# Substitutions in a nanobody designed against Sm D3

The target was small nuclear ribonucleoprotein Sm D3 from Extremaceae.

Target sequence: MTSTIGIPIKLLNEATGHLVTVEIDSGQTYRGKLIEAEDNMNCQLENINVTQRDGRVTHLDRVYIRGSHVRLFIVPDMLK

Starting nanobody, numbered sequentially along the chain: QVQLVESGGGLVQAGGSLRLSCAASGFTGSILYTYWYRQAPGKEREWVAAINMNGGGTRYADSVKGRFTISRDNAKNTVYLQMNSLKPEDTAVYYCNVVTPPDSDTYFIYWGQGTQVTVSA

Backbone model:
Amino acid sequence: MTSTIGIPIKLLNEATGHLVTVEIDSGQTYRGKLIEAEDNMNCQLENINVTQRDGRVTHLDRVYIRGSHVRLFIVPDMLK
Amino acid sequence: QVQLVESGGGLVQAGGSLRLSCAASGFTGSILYTYWYRQAPGKEREWVAAINMNGGGTRYADSVKGRFTISRDNAKNTVYLQMNSLKPEDTAVYYCNVVTPPDSDTYFIYWGQGTQVTVSA
């Protein structure tokens, strides 16, 4: 039986080490390797392409994203 | 585009009730699960309740069983959290969360902005 963490947190924790996409409330999207996800939904990514609302792309080596600002996580289907 | 908007939060006395709503718009496909989470200041975000949008099954955290009821209205594309017998420890920002089926080897996990619930002694 899984822990008391709900299914979305479980999916995010299982995605550690994989490429994920995170959209925040500003409309920016962060695509990079998930290093760590906390139970409060904060996460740390590395090797990130940040896409602005207008489509411009910049690169960051590392970012910490607070879960309260996250609108969308896109995670791979680890069961395939 | 896809939006999740929570509403129904507010200030209520202990023992009171509130009903939260999560209105979903912009979804082109099915929704697999809808969840309520909450986060008190300085605390970890905590799962509260879940509903399977396809089978009608519900689940609750032990801390809210018997007091909270999650439900849905498919005509309004809205999920509710009926909160009864509220306690000060229920004070938190409540977040709606939606998981869709894999579209192309990926899951989409959407979060709303949250609605504040404050329960006074």

All structures and binding outcomes came from computed predictions, not from measurements.

## 1. Y107K

Variant Y107K, modelled against the target, lost affinity. In the binder's CDR3 loop, Tyr107 had rested against target Leu11 and Asp77 and shared a backbone hydrogen bond with target Val75. With lysine, no reliable complex was obtained, possibly because a flexible, charged side chain covered Leu11 poorly. The starting sequence remained the working design.

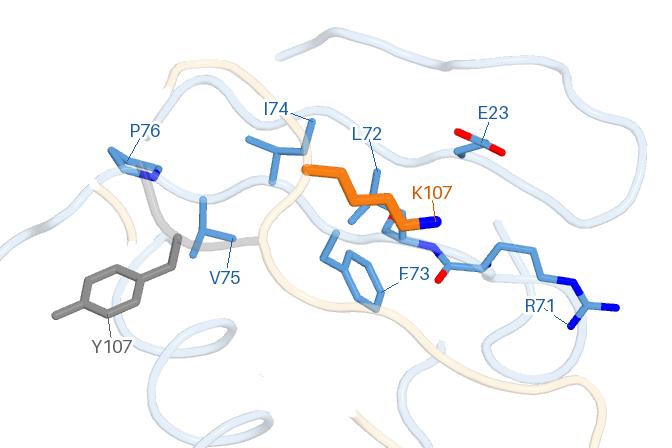
Y107K overlaid on the earlier pose, with the old side chain gray, the new one orange and target residues, including Ile74, Val75 and Pro76, blue. Here and below, any dashes link polar atoms that lie close in one sampled model; the text goes by what most predictions agree on, which may be fewer bonds.

## 2. Y33F/I109D/Y110F

Y33F/I109D/Y110F was predicted to make the nanobody a looser binder and was discarded. Binder Tyr33, in CDR1, had no stable contact, while in CDR3 Ile109 had lain against target Pro8, Leu11 and Phe73, and Tyr110 against target Leu72. The variant could not be placed with confidence. Burying aspartate in a hydrophobic patch was a plausible cause, although no substitution was isolated.

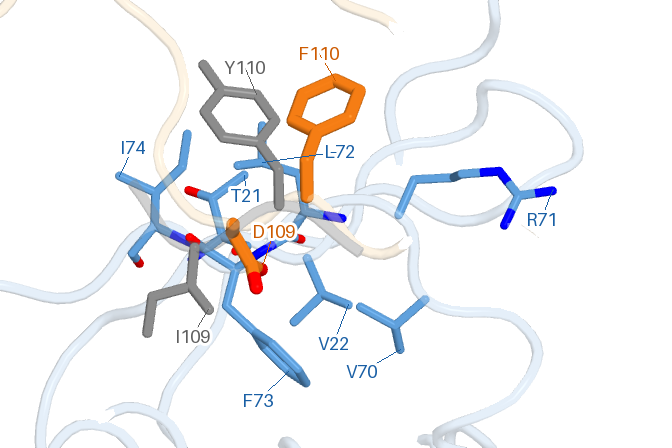
I109D and Y110F overlaid on the earlier pose, with target Arg71, Leu72 and Phe73.

## 3. V99N

The V99N variant was expected to bind more weakly than the working design and was not kept. Binder Val99, in CDR3, had only grazed target Pro8 and Leu11, yet asparagine left the binding mode uncertain. Such light contacts explained little, though a polar amide may have been costly beside this nonpolar surface.

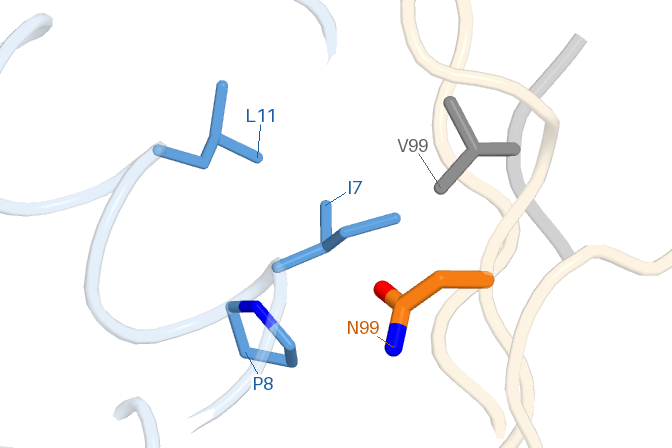
V99N with target Ile7, Pro8 and Leu11.

## 4. T106Y

Compared with the working design, the binder carrying T106Y showed a gain in predicted affinity. Thr106 in CDR3 had contacted only target Ile74, whereas tyrosine also reached Pro76, suggesting that the ring covered more hydrophobic surface. Elsewhere, binder Tyr35 gained a hydrogen bond to the backbone of target Thr4, and binder Trp47 met target Ile5. T106Y was carried forward.

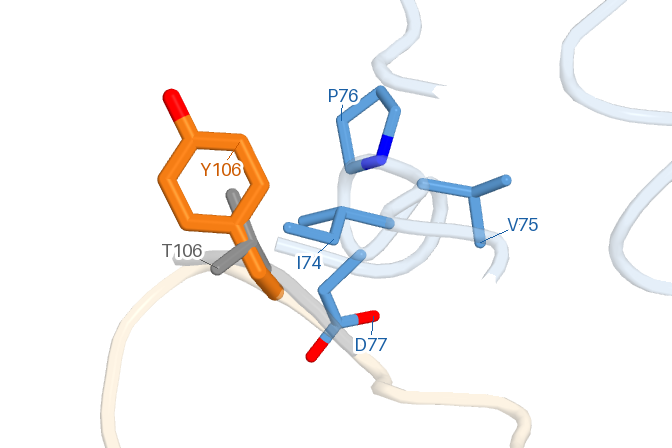
T106Y with target Ile74, Val75, Pro76 and Asp77.

## 5. Y35L/I109K/Y110P

Variant Y35L/I109K/Y110P gave a large loss in computed affinity and was dropped. Binder Tyr35, in CDR1, had covered target Thr4, Ile5 and Pro8. Binder Ile109 had paired with the backbone of target Phe73, and binder Tyr110 had touched target Leu72. No dependable pose remained. The lost ring at 35, a charge facing the hydrophobic patch at 109 and a strand-distorting proline could each have contributed.

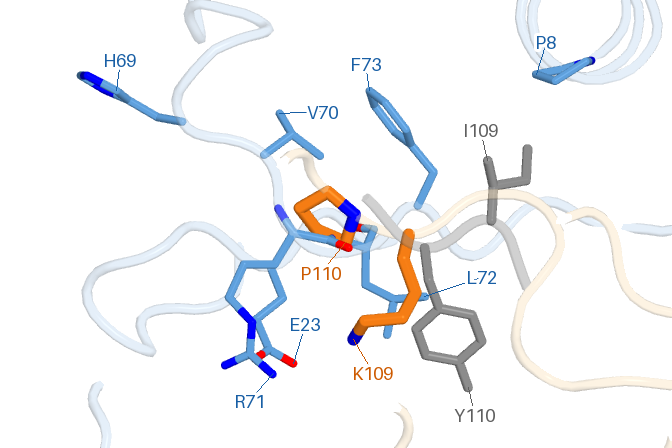
I109K and Y110P overlaid on the earlier pose, with target Pro8, Leu72 and Phe73.

## 6. T34V/P101K/S104E

T34V/P101K/S104E was predicted to make a much tighter binder, which became the working design. None of the original residues had engaged the target consistently. In CDR3, Lys101 now formed a salt bridge with target Asp77, which Glu104 only brushed, while Val34 in CDR1 still lacked a stable contact.

Binder Trp111 also gained packing against target Arg71, and binder Glu44 no longer sat near the like charge of target Asp39. Binder Val2 and Tyr33 lost contacts with target Arg71 and Thr4, respectively. The salt bridge was the most direct explanation for the gain, but P101K was not tested alone.

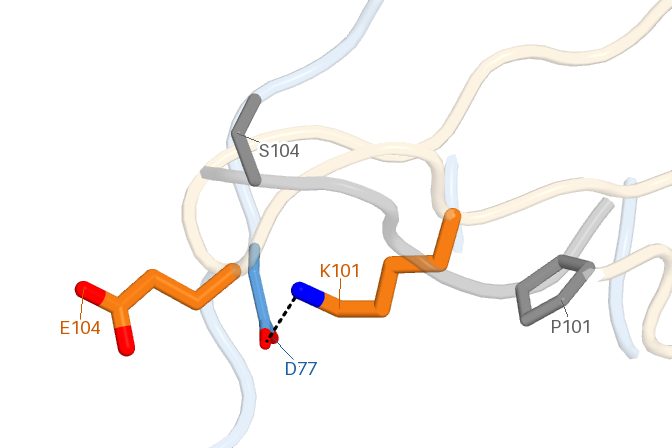
P101K and S104E with target Asp77.

## 7. Y33H

The Y33H variant and the working design were predicted to bind about equally. Binder Tyr33 had leaned on target Ile7, which the smaller histidine scarcely reached, so this contact appeared to contribute little. Tyr33 was retained.

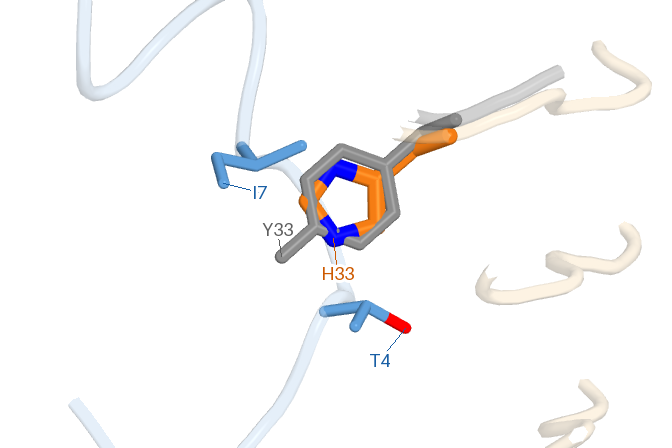
Y33H with target Thr4 and Ile7.

## 8. Y35T/Y107N/I109V

Relative to the working design, the binder carrying Y35T/Y107N/I109V lost predicted affinity and was set aside. Thr35 gave up the tyrosine's contacts with target Ile7 and Pro8. Val109 held on to target Phe73 but no longer reached Pro8 or Leu11. Asn107 kept its predecessor's contacts, added target Leu79, and formed hydrogen bonds to target Asp77 and the Met78 backbone.

Binder Tyr37 and Asn97 also came against target Pro8. Together, the additions apparently failed to make up for three smaller side chains, whose separate effects were unknown.

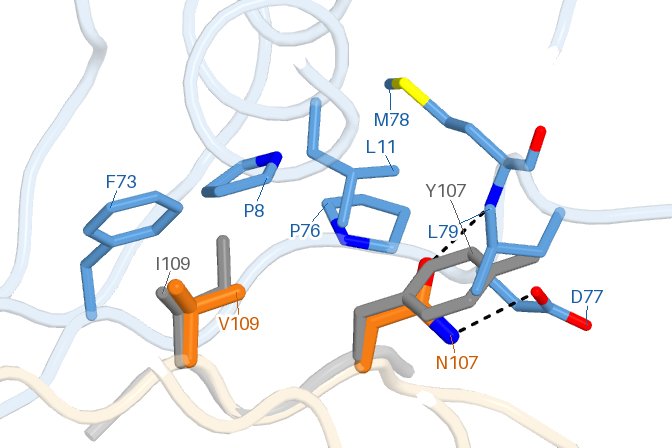
Y107N and I109V with target Pro8, Leu11, Phe73, Asp77, Met78 and Leu79.

## 9. T100S/F108A/Y110K

Variant T100S/F108A/Y110K, modelled against the target, gained affinity, and all three CDR3 substitutions were adopted. Ser100, like threonine, made no lasting contact. Phe108 had covered target Leu72 and Ile74, whereas alanine only skimmed Leu72 and Phe73. Lys110 preserved the contact with target Leu72, presumably through its aliphatic stem. Binder Tyr33 regained target Thr4, and binder Ile109 lost target Leu11. These contacts did not explain the improvement.

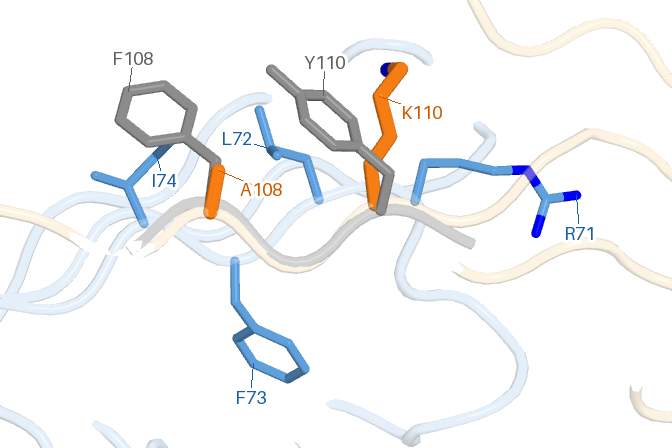
F108A and Y110K with target Arg71, Leu72, Phe73 and Ile74.

## 10. Y106W

Y106W was predicted to leave binding neither appreciably tighter nor looser. Binder Trp106 kept the contacts with target Ile74 and Pro76 and added Val75. A single ring seemed sufficient for this surface, and Tyr106 stayed.

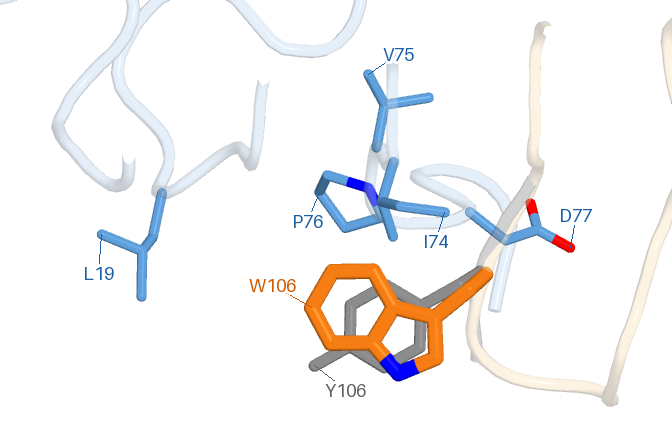
Y106W with target Ile74, Val75 and Pro76.

## 11. Y33S/Y107F/A108D

The Y33S/Y107F/A108D variant was computed to bind far more weakly than the working design and was rejected. Binder Tyr33 had contacted target Thr4 and Ile7, binder Tyr107 had met target Leu11 and Asp77, and binder Ala108 had lain near target Leu72 and Phe73. The new complex was too uncertain to interpret. Aspartate beside the hydrophobic target strand was one possible cause, and removal of the ring at 33 another.

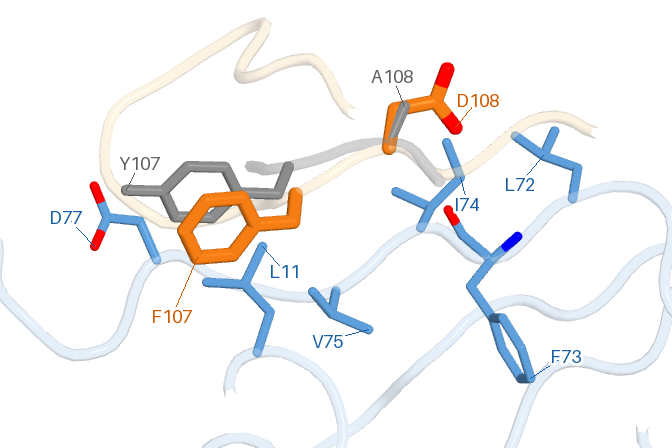
Y107F and A108D overlaid on the earlier pose, with target Leu11, Leu72, Ile74 and Asp77.

## 12. Y35F

Compared with the working design, the binder carrying Y35F showed essentially no change in predicted affinity. Phe35 lost the hydrogen bond to the backbone of target Thr4 but still covered Thr4, Ile5 and Pro8. The hydroxyl therefore seemed dispensable while the ring remained against the target helix. The working design kept Tyr35.

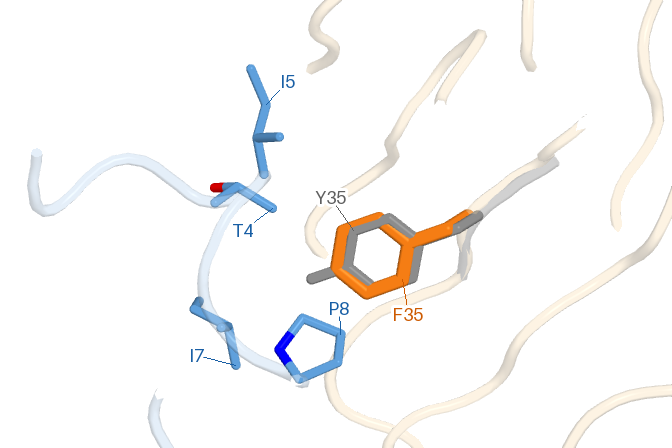
Y35F with target Thr4, Ile5, Ile7 and Pro8.

## 13. Y107F

Variant Y107F left computed affinity about the same and was not adopted. Binder Phe107 reproduced the packing against target Leu11 and Asp77 and the backbone bond to Val75, so this hydroxyl also appeared unnecessary. The result pointed to Y33S, A108D or a combined effect as the source of the loss in variant 11.

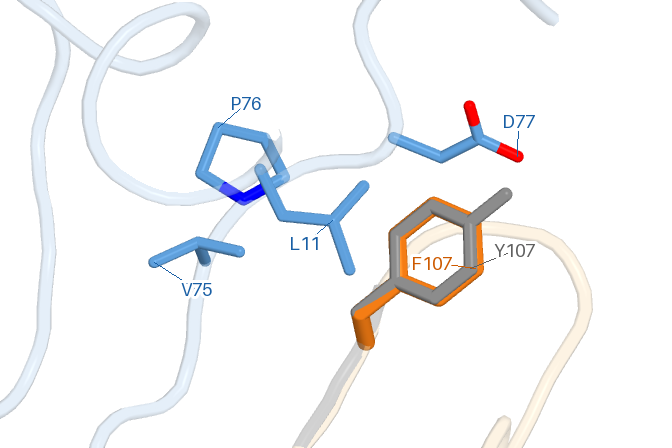
Y107F with target Leu11, Val75, Pro76 and Asp77.

## 14. R59V/Y107F/I109P

R59V/Y107F/I109P was predicted to make a far looser binder and was discarded. No trustworthy pose emerged. Binder Arg59, in CDR2, had made only glancing contact with target Ser3 and Thr4, and Y107F alone had been neutral. Binder Ile109 had contacted target Pro8 and Phe73 and bonded to the latter's backbone. Because proline lacks an amide hydrogen and fits poorly in strands, I109P was the likeliest cause, though it was not isolated.

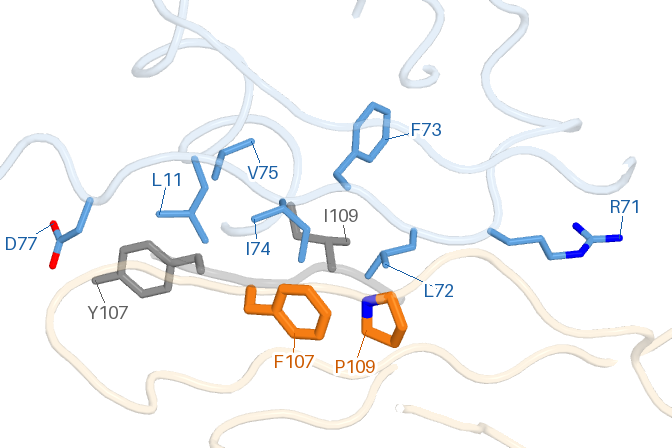
I109P and Y107F overlaid on the earlier pose, with target Leu11, Phe73 and Val75.

## 15. A108Y

The A108Y variant was expected to bind about as well as the working design. Binder Tyr108 restored the packing against target Leu72 and Ile74 that alanine lacked, and binder Trp111 gained target Met41. The added contacts brought no evident benefit, suggesting that bulk at 108 was optional. Ala108 was retained.

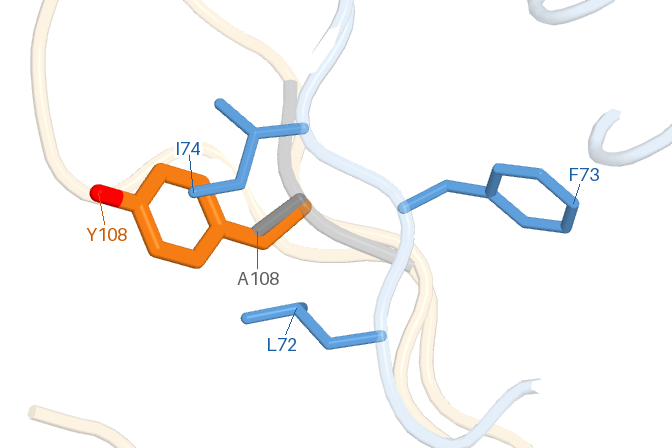
A108Y with target Leu72, Phe73 and Ile74.

## 16. Y33F/Y106F/Y107M

Relative to the working design, the binder carrying Y33F/Y106F/Y107M lost modelled affinity and was not kept. Each residue retained its target partners: Thr4 and Ile7 for Phe33, Ile74 and Pro76 for Phe106, and Leu11, Val75 and Asp77 for Met107. Binder Ile109 and Trp111 even gained target Leu11 and Met41, respectively. The contacts thus left the loss unexplained, although flexible methionine may have been a poor substitute for a rigid ring.

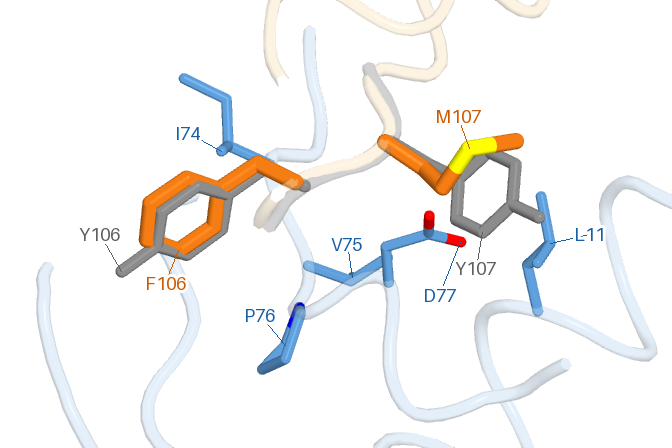
Y107M and Y106F with target Leu11, Ile74, Pro76 and Asp77.

## 17. Y35N/K101R/D105S

Variant Y35N/K101R/D105S gave a loss in predicted affinity, leaving the working design unchanged. Asn35 kept target Pro8 but lost Thr4 and Ile5. Arg101 preserved the salt bridge to target Asp77. Ser105, in CDR3, kept the backbone bond to target Asp77 but lost the salt bridge to target Lys80.

Binder Tyr33 and Trp47 also lost target Thr4 and Ile5, while framework residues Tyr37, Glu44 and Arg45 gained packing against target Pro8, Asn40 and Ser68, respectively. Reduced helix coverage, the missing salt bridge or both may have been responsible.

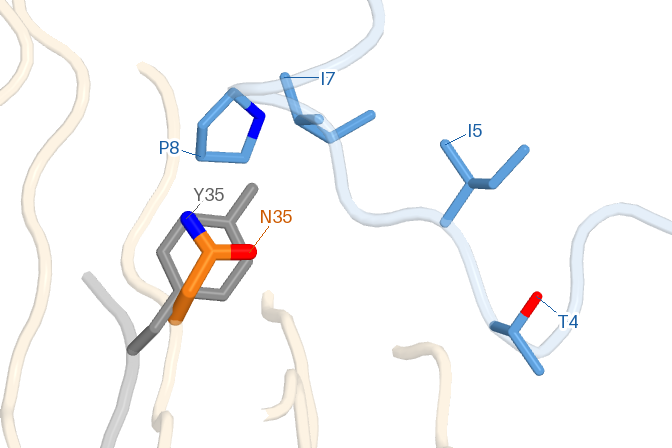
Y35N with target Thr4, Ile5, Ile7 and Pro8.

## Final design and target preferences

The best design was variant 9, which carried T34V/T100S/P101K/S104E/T106Y/F108A/Y110K. It was predicted to bind far more tightly than the starting nanobody, with a confidently modelled interface.

Final sequence: QVQLVESGGGLVQAGGSLRLSCAASGFTGSILYVYWYRQAPGKEREWVAAINMNGGGTRYADSVKGRFTISRDNAKNTVYLQMNSLKPEDTAVYYCNVVSKPDEDYYAIKWGQGTQVTVSA

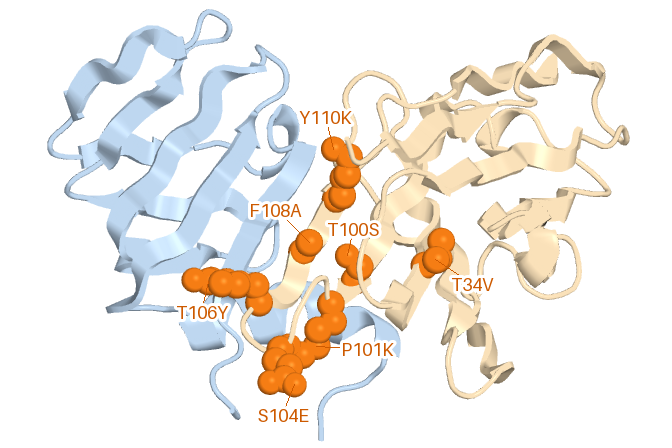
The final complex, with the target pale blue, the binder pale orange and side chains that differ from the start as orange spheres.

The predictions favored a CDR3 running along the target strand, with binder residues 105, 107, 109 and framework Trp111 forming backbone hydrogen bonds to target Asp77, Val75, Phe73 and Arg71, respectively. Around this pairing, they favored binder Ile109 against target Pro8 and Phe73, and aromatic rings at binder positions 35 (against target Thr4, Ile5 and Pro8), 106 (Ile74 and Pro76) and 107 (Leu11 and Asp77). Phenylalanine served as well as tyrosine at 35 or 107, as did tryptophan at 106. The preferred designs also paired binder Lys101 with target Asp77 and binder Asp105 with target Lys80, although neither salt bridge was tested separately.

The binder tolerated histidine at 33, alanine or tyrosine at 108, and lysine at 110. The predictions disfavored lysine at 107 and asparagine at 99. On the weaker evidence of combined substitutions, they also argued against smaller nonaromatic residues at 35, aspartate at 108, a charge at 109, and proline at 109 or 110.